# Shaping a nanobody interface against a DUF6891 domain

A surface that mixes exposed aromatic rings, cysteines, hydroxyl groups and charges of both signs poses a double problem: a binder must cover the nonpolar atoms without stranding the polar ones. The target here, a DUF6891 domain-containing protein from Phycisphaerales, presented such a site to a nanobody.

Target sequence: MTKDHTTMTTPTTNTTPRSTPRMTPDEVRDAIRAAFRNLRGRGYFCRMNFTCCSTCAWYEVPEGRAGKVVFYHRQDAQHLAEDGCCMLGWSGDGQEICEALREAGLKVEWNGSSDTRIQVASH

Starting nanobody: EVQLVESGGGLVQPGGSLRLSCAASGGTSSDSNIGWFRQAPGKEREFVAAIDESRGSTAYADSVKGRFTISADNSKNTAYLQMNSLKPEDTAVYYCAKPRSNGSLDWGQGTLVTVSS

Folding the sequences together gives this model.
């Protein structure tokens, strides 16, 4: 007497591309949070959803802190949700900031100029 | 190195209107944001309105929404603040500001707006 017992397991489907996992907008935001925690440990003023726009954000940075800053504002957060990309306002050491962002798993685009914002996204 | 020059301030009665201008010169227009702030006597400078020139996005302080309108003419590197339904509490020196590449603001010298009977 042979009894066939079929057990259905819920498959975890992680069979899509393996080289660089795509991050959701929420995962990009969480990676930014991790990078900001790292940069705060290096003396940076870091804020997420920091005011409505760049001009207001820079005005709200406390006196004496403007030399080492990284933030995105609420309009940037909307673009992250829609496009998966987030522009960061910054001051200080751009290479140091980019390295912290990459260590958190983000794709980082920056032309090396202090005149431009730094872009992060999923790979 | 961006120079900002405000104009258009003056004396106006309550309920009146003024249009402020902020002309930027001496730099390239790679930065997309320009804003207005004001400082009333005895008070701290406060945000009024800003426009992102590359995206056309605007932002306003709650105290001016519906009464003030910011706009820009990119061909002239000029931003405008149309101020309608003015109140005595709008009396202040109005400054325009533009983000620097290194994370601070360049400021104009200011233009005085007085709203009084």
């Amino acid at each position: 007497m042979t009894k066939d017992h079929t057990t259905m397991t819920t498959p975890t489907t992680n069979t899509t591309p393996r080289s660089t996992p795509r991050m959701t907008p929420d995962e990009v935001r969480d990676a930014i949070r991790a990078a900001f925690r790292n940069l705060r440990g290096r003396g940076y003023f870091c804020r997420m959803n920091f005011t409505c726009c760049s001009t207001c954000a820079w005005y709200e940075v406390p006196e004496g802190r403007a030399g080492k800053v990284v933030f995105y504002h609420r309009q940037d957060a909307q673009h992250l949700a829609e496009d998966g990309c987030c522009m960061l306002g910054w001051s200080g050491d751009g290479q140091e900031i980019c390295e912290a962002l990459r260590e958190a798993g983000l794709k980082v685009e920056w032309n090396g100029s202090s005149d431009t914002r730094i872009q992060v996204a999923s790979h | 190195e961006v120079q900002l020059v405000e104009s258009g301030g003056g004396l106006v009665q309550p309920g009146g209107s003024l249009r402020l201008s902020c002309a930027a010169s001496g730099g390239t227009s790679s930065d997309s944001n320009i804003g207005w702030f004001r400082q009333a006597p005895g008070k701290e400078r406060e945000f009024v309105a800003a426009i992102d020139e590359s995206r056309g996005s605007t932002a306003y302080a709650d105290s001016v929404k519906g009464r003030f309108t910011i706009s820009a003419d990119n061909s002239k590197n000029t931003a405008y603040l149309q101020m309608n339904s003015l109140k005595p509490e709008d009396t202040a020196v109005y400054y325009c500001a533009k983000p620097r590449s290194n994370g601070s603001l360049d400021w104009g010298q200011g233009t005085l707006v007085t709203v009084s009977s």

All structures and outcomes were computed, and none was confirmed by experiment. Residues are numbered sequentially along each chain, not by an antibody scheme. Each trial added mutations to the working design, the best one up to that point, and was judged against it.

In the starting model, the binder's framework residues F37, R45 and W107 lay against target Y59, while its F47 covered target C52 and C56. CDR3 crossed target T55 and W58, and CDR2 reached target H79.

## CDR3 and the aromatic helix

Trial 1 tested L105F in CDR3, which was predicted to bind worse than the working design. The leucine had rested against target T55, W58 and Y59, whereas the phenylalanine variant could not be placed reliably on the target. A ring can suit aromatic neighbors, but it is larger and stiffer than leucine, and the loop as it then stood may not have accommodated it.

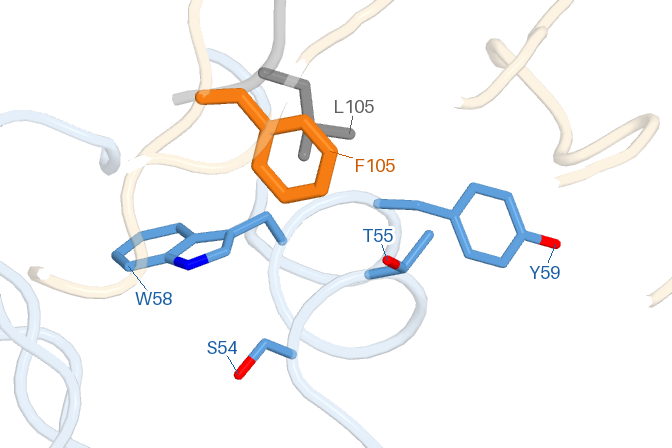
L105F beside target S54, T55, W58 and Y59, with the old side chain in gray, the new one in orange and target residues in blue. Only one of the repeated predictions is pictured each time, with dashes for its possible hydrogen bonds; the text follows the consensus of the predictions, so the two can differ.

Trial 2 combined I34P in CDR1 with G103I and L105Y in CDR3, which, according to the model, likely diminished binding. Binder I34 had grazed target T55, G103 had skirted target W58, A66, W90 and S91, and L105 had supplied the firmer packing. No dependable binding geometry emerged. Proline restricts the backbone and the other mutations add bulk, but their effects could not be separated.

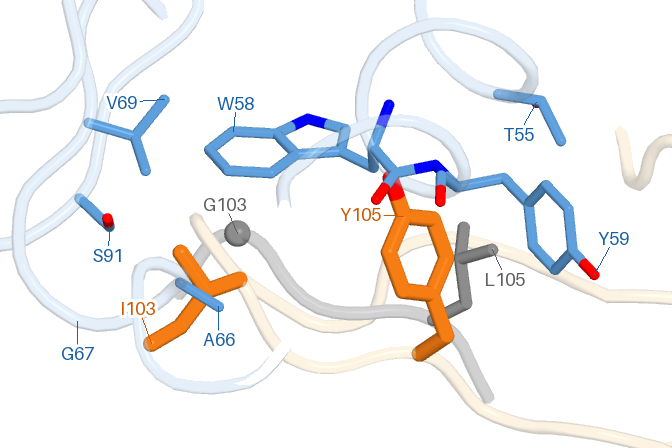
L105Y and G103I, superposed on the earlier design's pose, near target T55, W58, Y59, A66 and S91.

In trial 3, the mutant carried S57T in CDR2 and S101N in CDR3; predicted binding was diminished. Binder S57 had only brushed target Q75, while S101 had hydrogen-bonded to target D115 and packed against it. Both replacements remain polar, and because the variant's placement was uncertain, the contacts did not explain the loss.

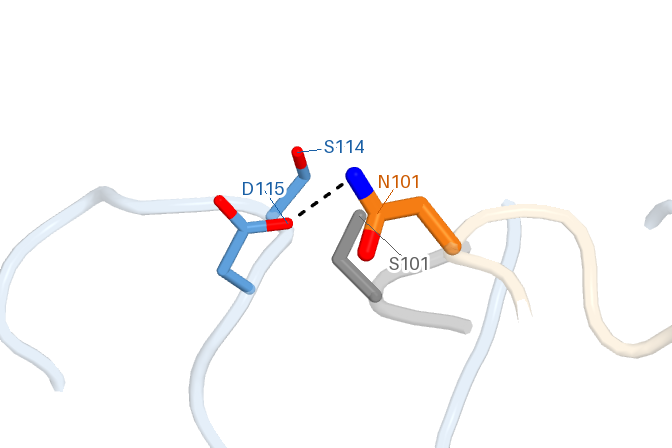
S101N with target S114 and D115.

Carrying the CDR3 mutations A97Y, S101R and G103M, the modelled complex of trial 4 appeared less stable than that of the working design. Three small residues became large ones, including the serine bonded to target D115 and the alanine at the edge of target T55. Crowding was a plausible cause, although there was no trustworthy pose in which to locate it.

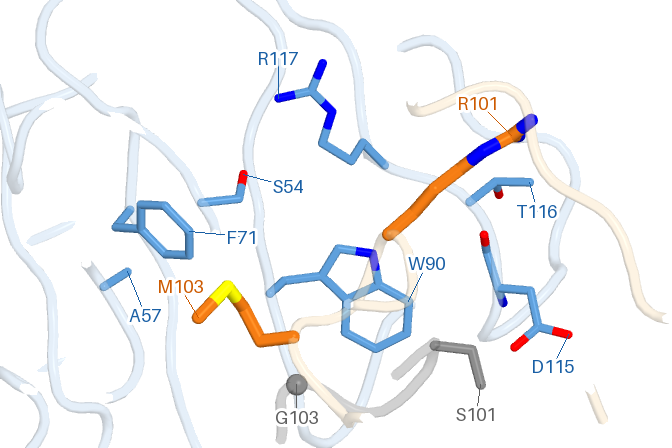
G103M and S101R among target S54, F71, W90, D115 and R117.

## CDR2 and the charged patch

In trial 5, the binder with R55K in CDR2 was predicted to be comparable to the working design. The arginine had packed against and hydrogen-bonded to target H79, but also sat near the like charge of target R117. Lysine made no persistent contact. Either the lost attraction and repulsion offset each other, or this side chain contributed little. The starting sequence remained the working design.

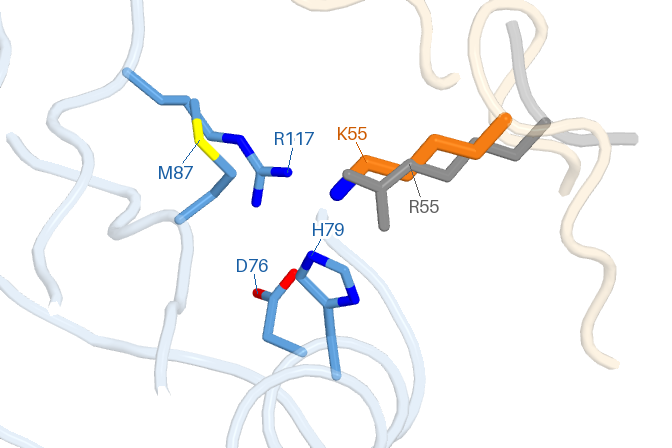
R55K with target D76, H79, M87 and R117.

Trial 6 paired D52E in CDR2 with P99S in CDR3, and versus the working design this variant was predicted to be the stronger binder. Binder D52 had lacked a steady partner. Glutamate, longer by a methylene, formed a salt bridge with target R117, despite approaching the negative target D76. Binder S99 only skimmed target S54, T55 and W58, where proline had packed.

Elsewhere, binder D31 and S101 gained hydrogen bonds to the target backbone at R117 and T116, respectively. Binder R55 escaped its repulsion from target R117, while binder N33 lost its hydrogen bonds to target T55. The salt bridge offered a reasonable explanation, but neither mutation was tested alone. Both were carried forward.

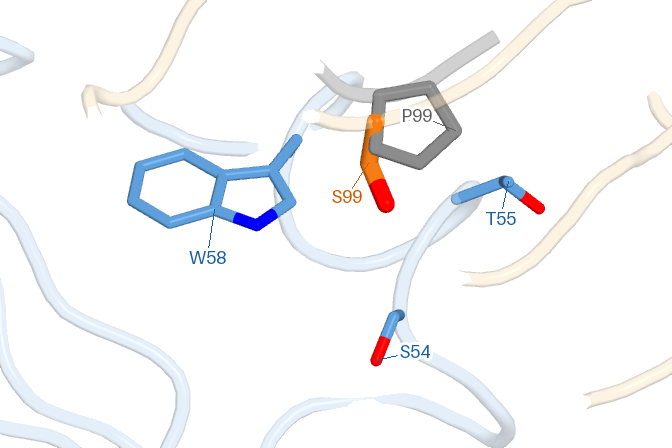
P99S against target S54, T55 and W58.

## The central helix and neighboring strand

Trial 7 introduced A50V in CDR2 and G103D in CDR3, a pair predicted to bind far worse than the working design. Binder A50 had been in marginal contact with target C53 and T55, and G103 with target W58, A66 and S91. The variant had no well-defined position. Valine may have crowded the interface, or aspartate may have brought a poorly solvated charge against the target tryptophan.

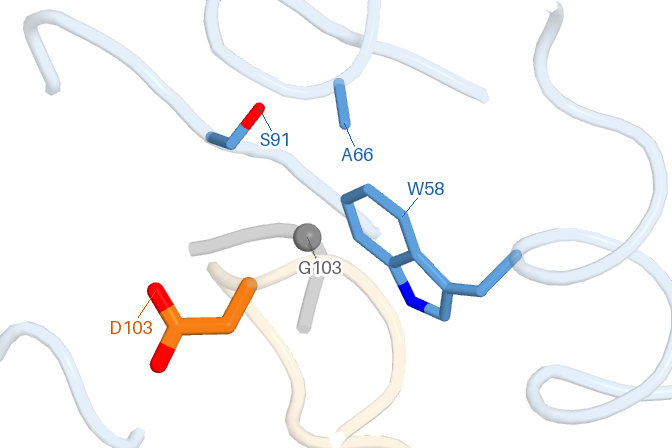
G103D near target W58, A66 and S91.

From the model's account of trial 8, L105V likely diminished binding by a wide margin. Leucine had still spanned target T55, W58 and Y59, and with valine no credible complex was obtained. Valine is shorter and branches next to the backbone, so it probably could not cover the same surface. Hydrophobicity alone seemed insufficient here.

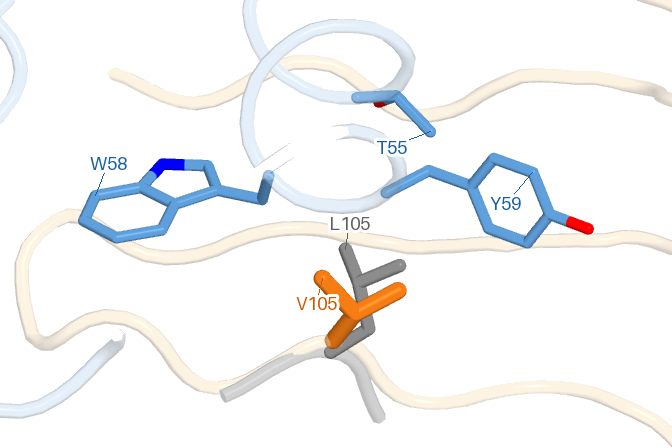
L105V facing target T55, W58 and Y59.

The mutant of trial 9 bore N33F in CDR1 with N102F and L105I in CDR3; computed binding was greatly diminished. Binder N33 had leaned on target S54, and N102 had lain loosely by target A66, W90, S91 and S114. The new contacts could not be established. Isoleucine shares valine's branching, which made position 105 a suspect, but either added ring could also have been responsible.

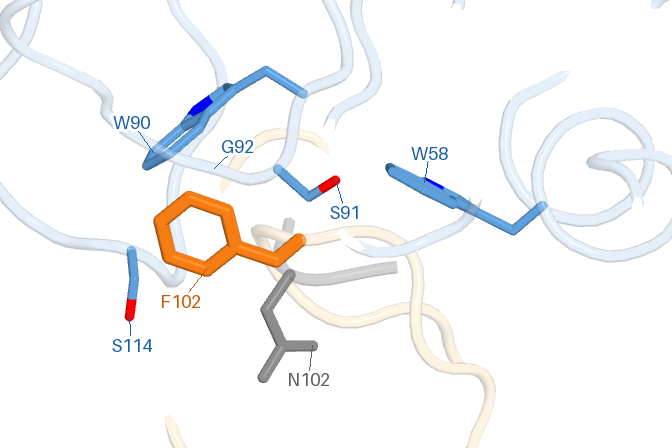
N102F, superposed on the earlier design's pose, with target W58, W90, S91 and S114.

With A97M and S101G in CDR3, the modelled complex of trial 10 appeared about as stable as that of the working design. Methionine packed against target T55, as binder A50 now did. Glycine gave up the serine's packing against target W90 and D115 and its hydrogen bonds to target S91 and T116, and some packing at target C52 and Y59 also disappeared. Gains and losses may have cancelled, and neither mutation was kept.

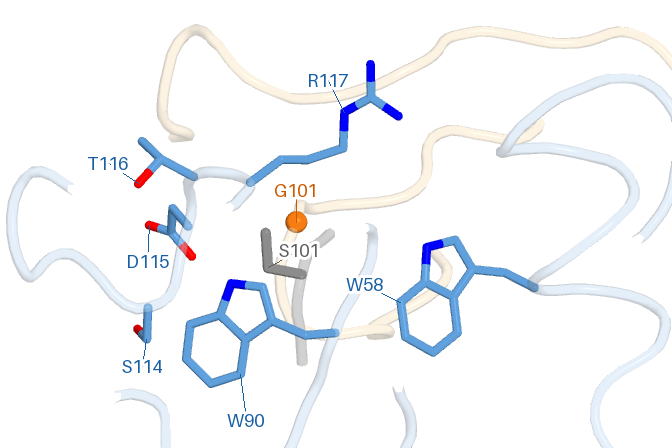
S101G with target W58, W90, S114 and D115.

In trial 11, the binder with N102K, G103K and L105F, all in CDR3, was a stronger predicted hit than the working design. Binder K102 lay against target W58, W90 and S91 and hydrogen-bonded to the target backbone at W90 and S114. Binder K103 ran along target W58, V61, E63 and A66, bonding to the target backbone at W58, Y59 and V61. Lysine plausibly suited this surface because its methylenes can cover rings while its amine reaches carbonyl oxygens.

Binder F105 settled against target W58 and Y59, and CDR2 gained contacts as CDR1 lost some. L105F had been unfavorable alone, so its effect may have depended on the surrounding sequence, or the lysines may have outweighed its cost. All three mutations entered the working design.

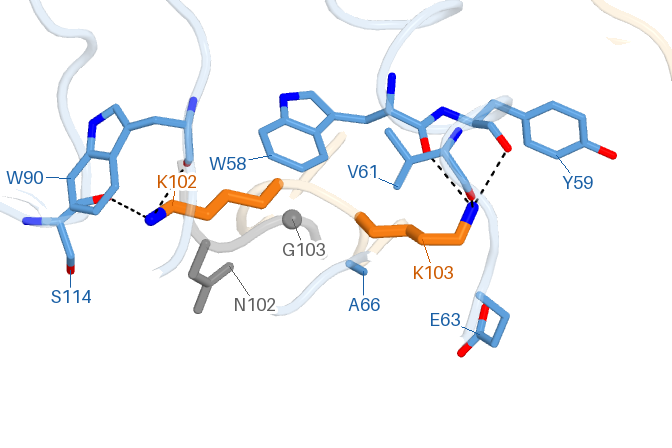
G103K and N102K among target W58, Y59, V61, E63, A66, W90 and S114.

## The cysteine loop and aromatic rings

Versus the working design, the A59W variant of trial 12 was expected to be much the weaker binder. This CDR2 alanine had fitted against target C52 and C53, and with tryptophan the binder could not be positioned with any certainty. A space suited to a methyl group probably had no room for an indole.

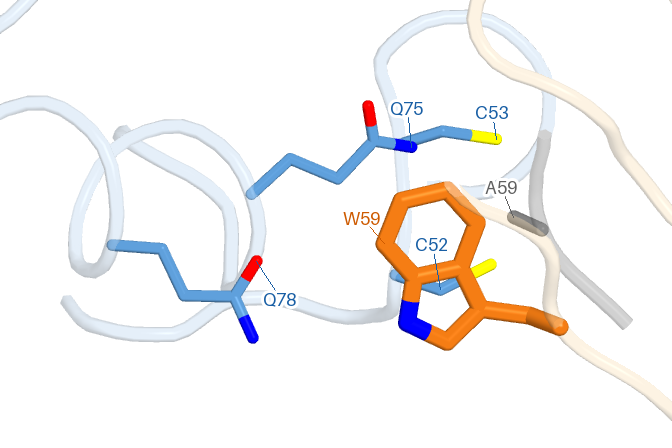
A59W beside target C52, C53, Q75 and Q78.

Trial 13 joined R55L in CDR2 to F105Y in CDR3, and the variant was predicted to bind about as well as the working design. Leucine lost the arginine's hydrogen bond to target H79. Tyrosine exchanged packing against target W58 and Y59 for hydrogen bonds to the target backbone at T55 and Y59, while binder E52 gained contacts along target C53 to T55. Tyrosine thus seemed tolerable in this setting, but the pair was not adopted.

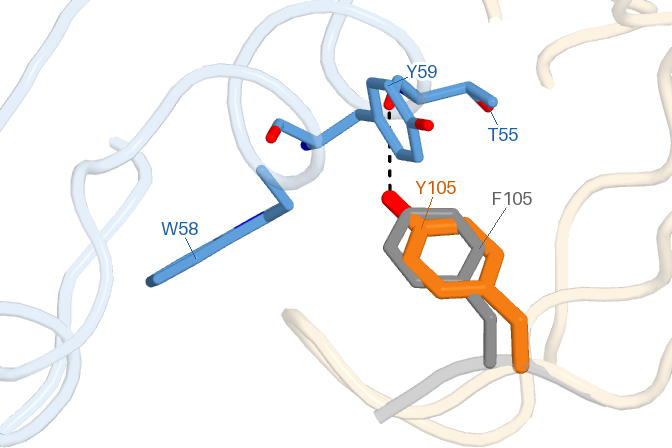
F105Y with target T55, W58 and Y59.

In trial 14, the model indicated that S101P in CDR3 likely enhanced binding. By this stage the serine had no lasting target contact, whereas proline sat against target W58. Binder S99 gained packing and a hydrogen bond at target T55, although binder K102 lost its packing against target W58 and its bond to target S114. Proline's ring pairs well with aromatic faces and may also have stiffened the loop in a useful shape. The mutation was retained.

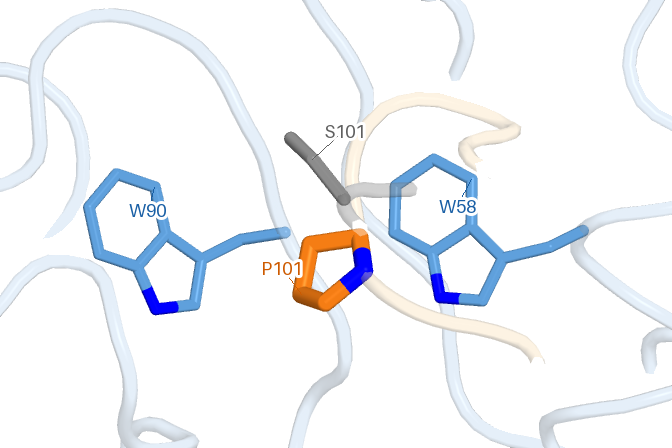
S101P near target W58 and W90, with the earlier binder superposed on the variant's pose.

## The polar contacts and interface rim

The mutant in trial 15 had E52K in CDR2; predicted binding fell sharply. Glutamate had formed the salt bridge with target R117, and the lysine variant yielded no reliable arrangement. Reversing the charge probably turned attraction into repulsion, which supported a role for the glutamate in the gain of trial 6.

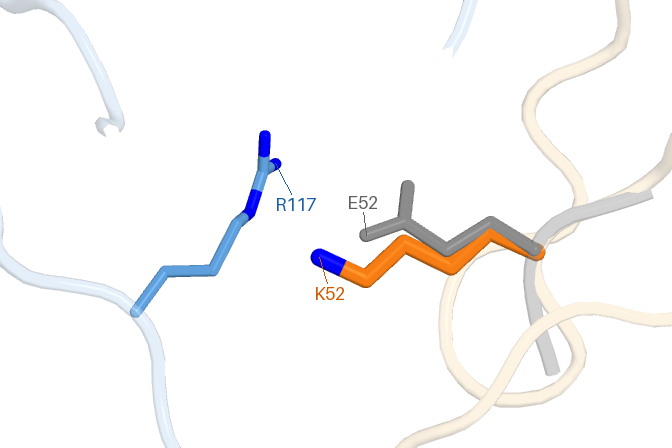
E52K, superposed on the earlier design's pose, with target R117.

Carrying D31T in CDR1, the modelled complex of trial 16 appeared more stable than that of the working design. Aspartate had packed against target D115 and T116 and shared a backbone hydrogen bond with the former, yet threonine made no consistent contact. Instead, binder E52 gained hydrogen bonds to target S54 and H73. Removing an acid from beside target D115 may have let the binder settle differently, an indirect effect. D31T joined the working design.

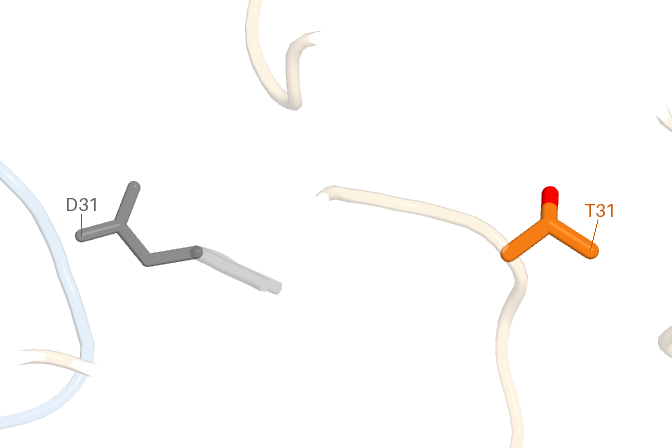
D31T, with the earlier binder superposed on the variant's pose and no target residue near enough to draw.

In trial 17, the binder with R100L in CDR3 was a weaker predicted hit than the working design. Both side chains only grazed target W58, so local contacts did not explain the result. Farther away, binder E52 lost its salt bridge to target R117 and its packing against target H73, though it also drew clear of target D76. The arginine may have helped to maintain the binder's orientation, and it was left in place.

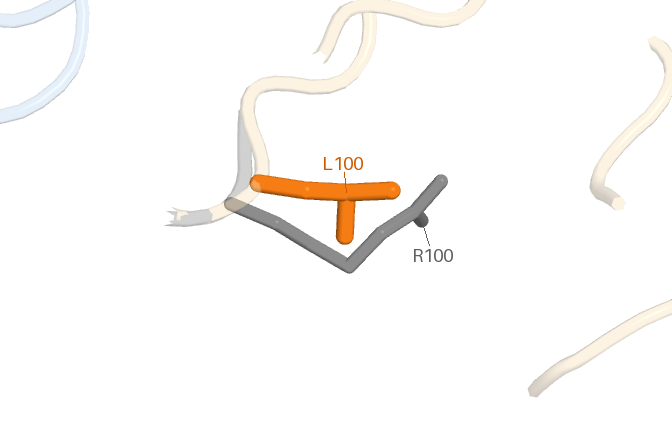
R100L, with no target residue near enough to draw.

## The interface as a whole

The best design came from trial 16 and carried D31T, D52E, P99S, S101P, N102K, G103K and L105F. It was predicted to bind far better than the starting nanobody, with a confidently modelled interface.

Final sequence: EVQLVESGGGLVQPGGSLRLSCAASGGTSSTSNIGWFRQAPGKEREFVAAIEESRGSTAYADSVKGRFTISADNSKNTAYLQMNSLKPEDTAVYYCAKSRPKKSFDWGQGTLVTVSS

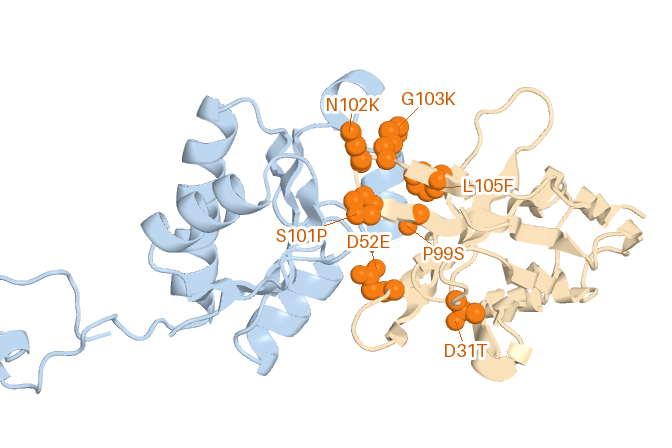
The final complex, with the target in pale blue, the binder in pale orange and side chains that differ from the start as orange spheres.

The predictions favored a binder that covered target T55, W58 and Y59 with nonpolar surface, supplied by framework F37 and W107, proline at 101 and a sizeable side chain at 105. Leucine served there early, and aromatic rings were accommodated only in later designs bearing lysines at 102 and 103. Those lysines offered long chains for packing and, at 103, hydrogen bonds to the target backbone. Binder F47 and a small residue at 59 covered the target cysteines. On the polar side, the models favored glutamate at binder position 52, facing target R117, S54 and H73, along with threonine over aspartate at binder position 31, while position 55 was more permissive.

The predictions argued against a positive charge at binder position 52, tryptophan at 59, valine at 105 and leucine in place of R100. Isoleucine, methionine and aspartate at 103 appeared only in unfavorable combinations, so the case against each remained unproven.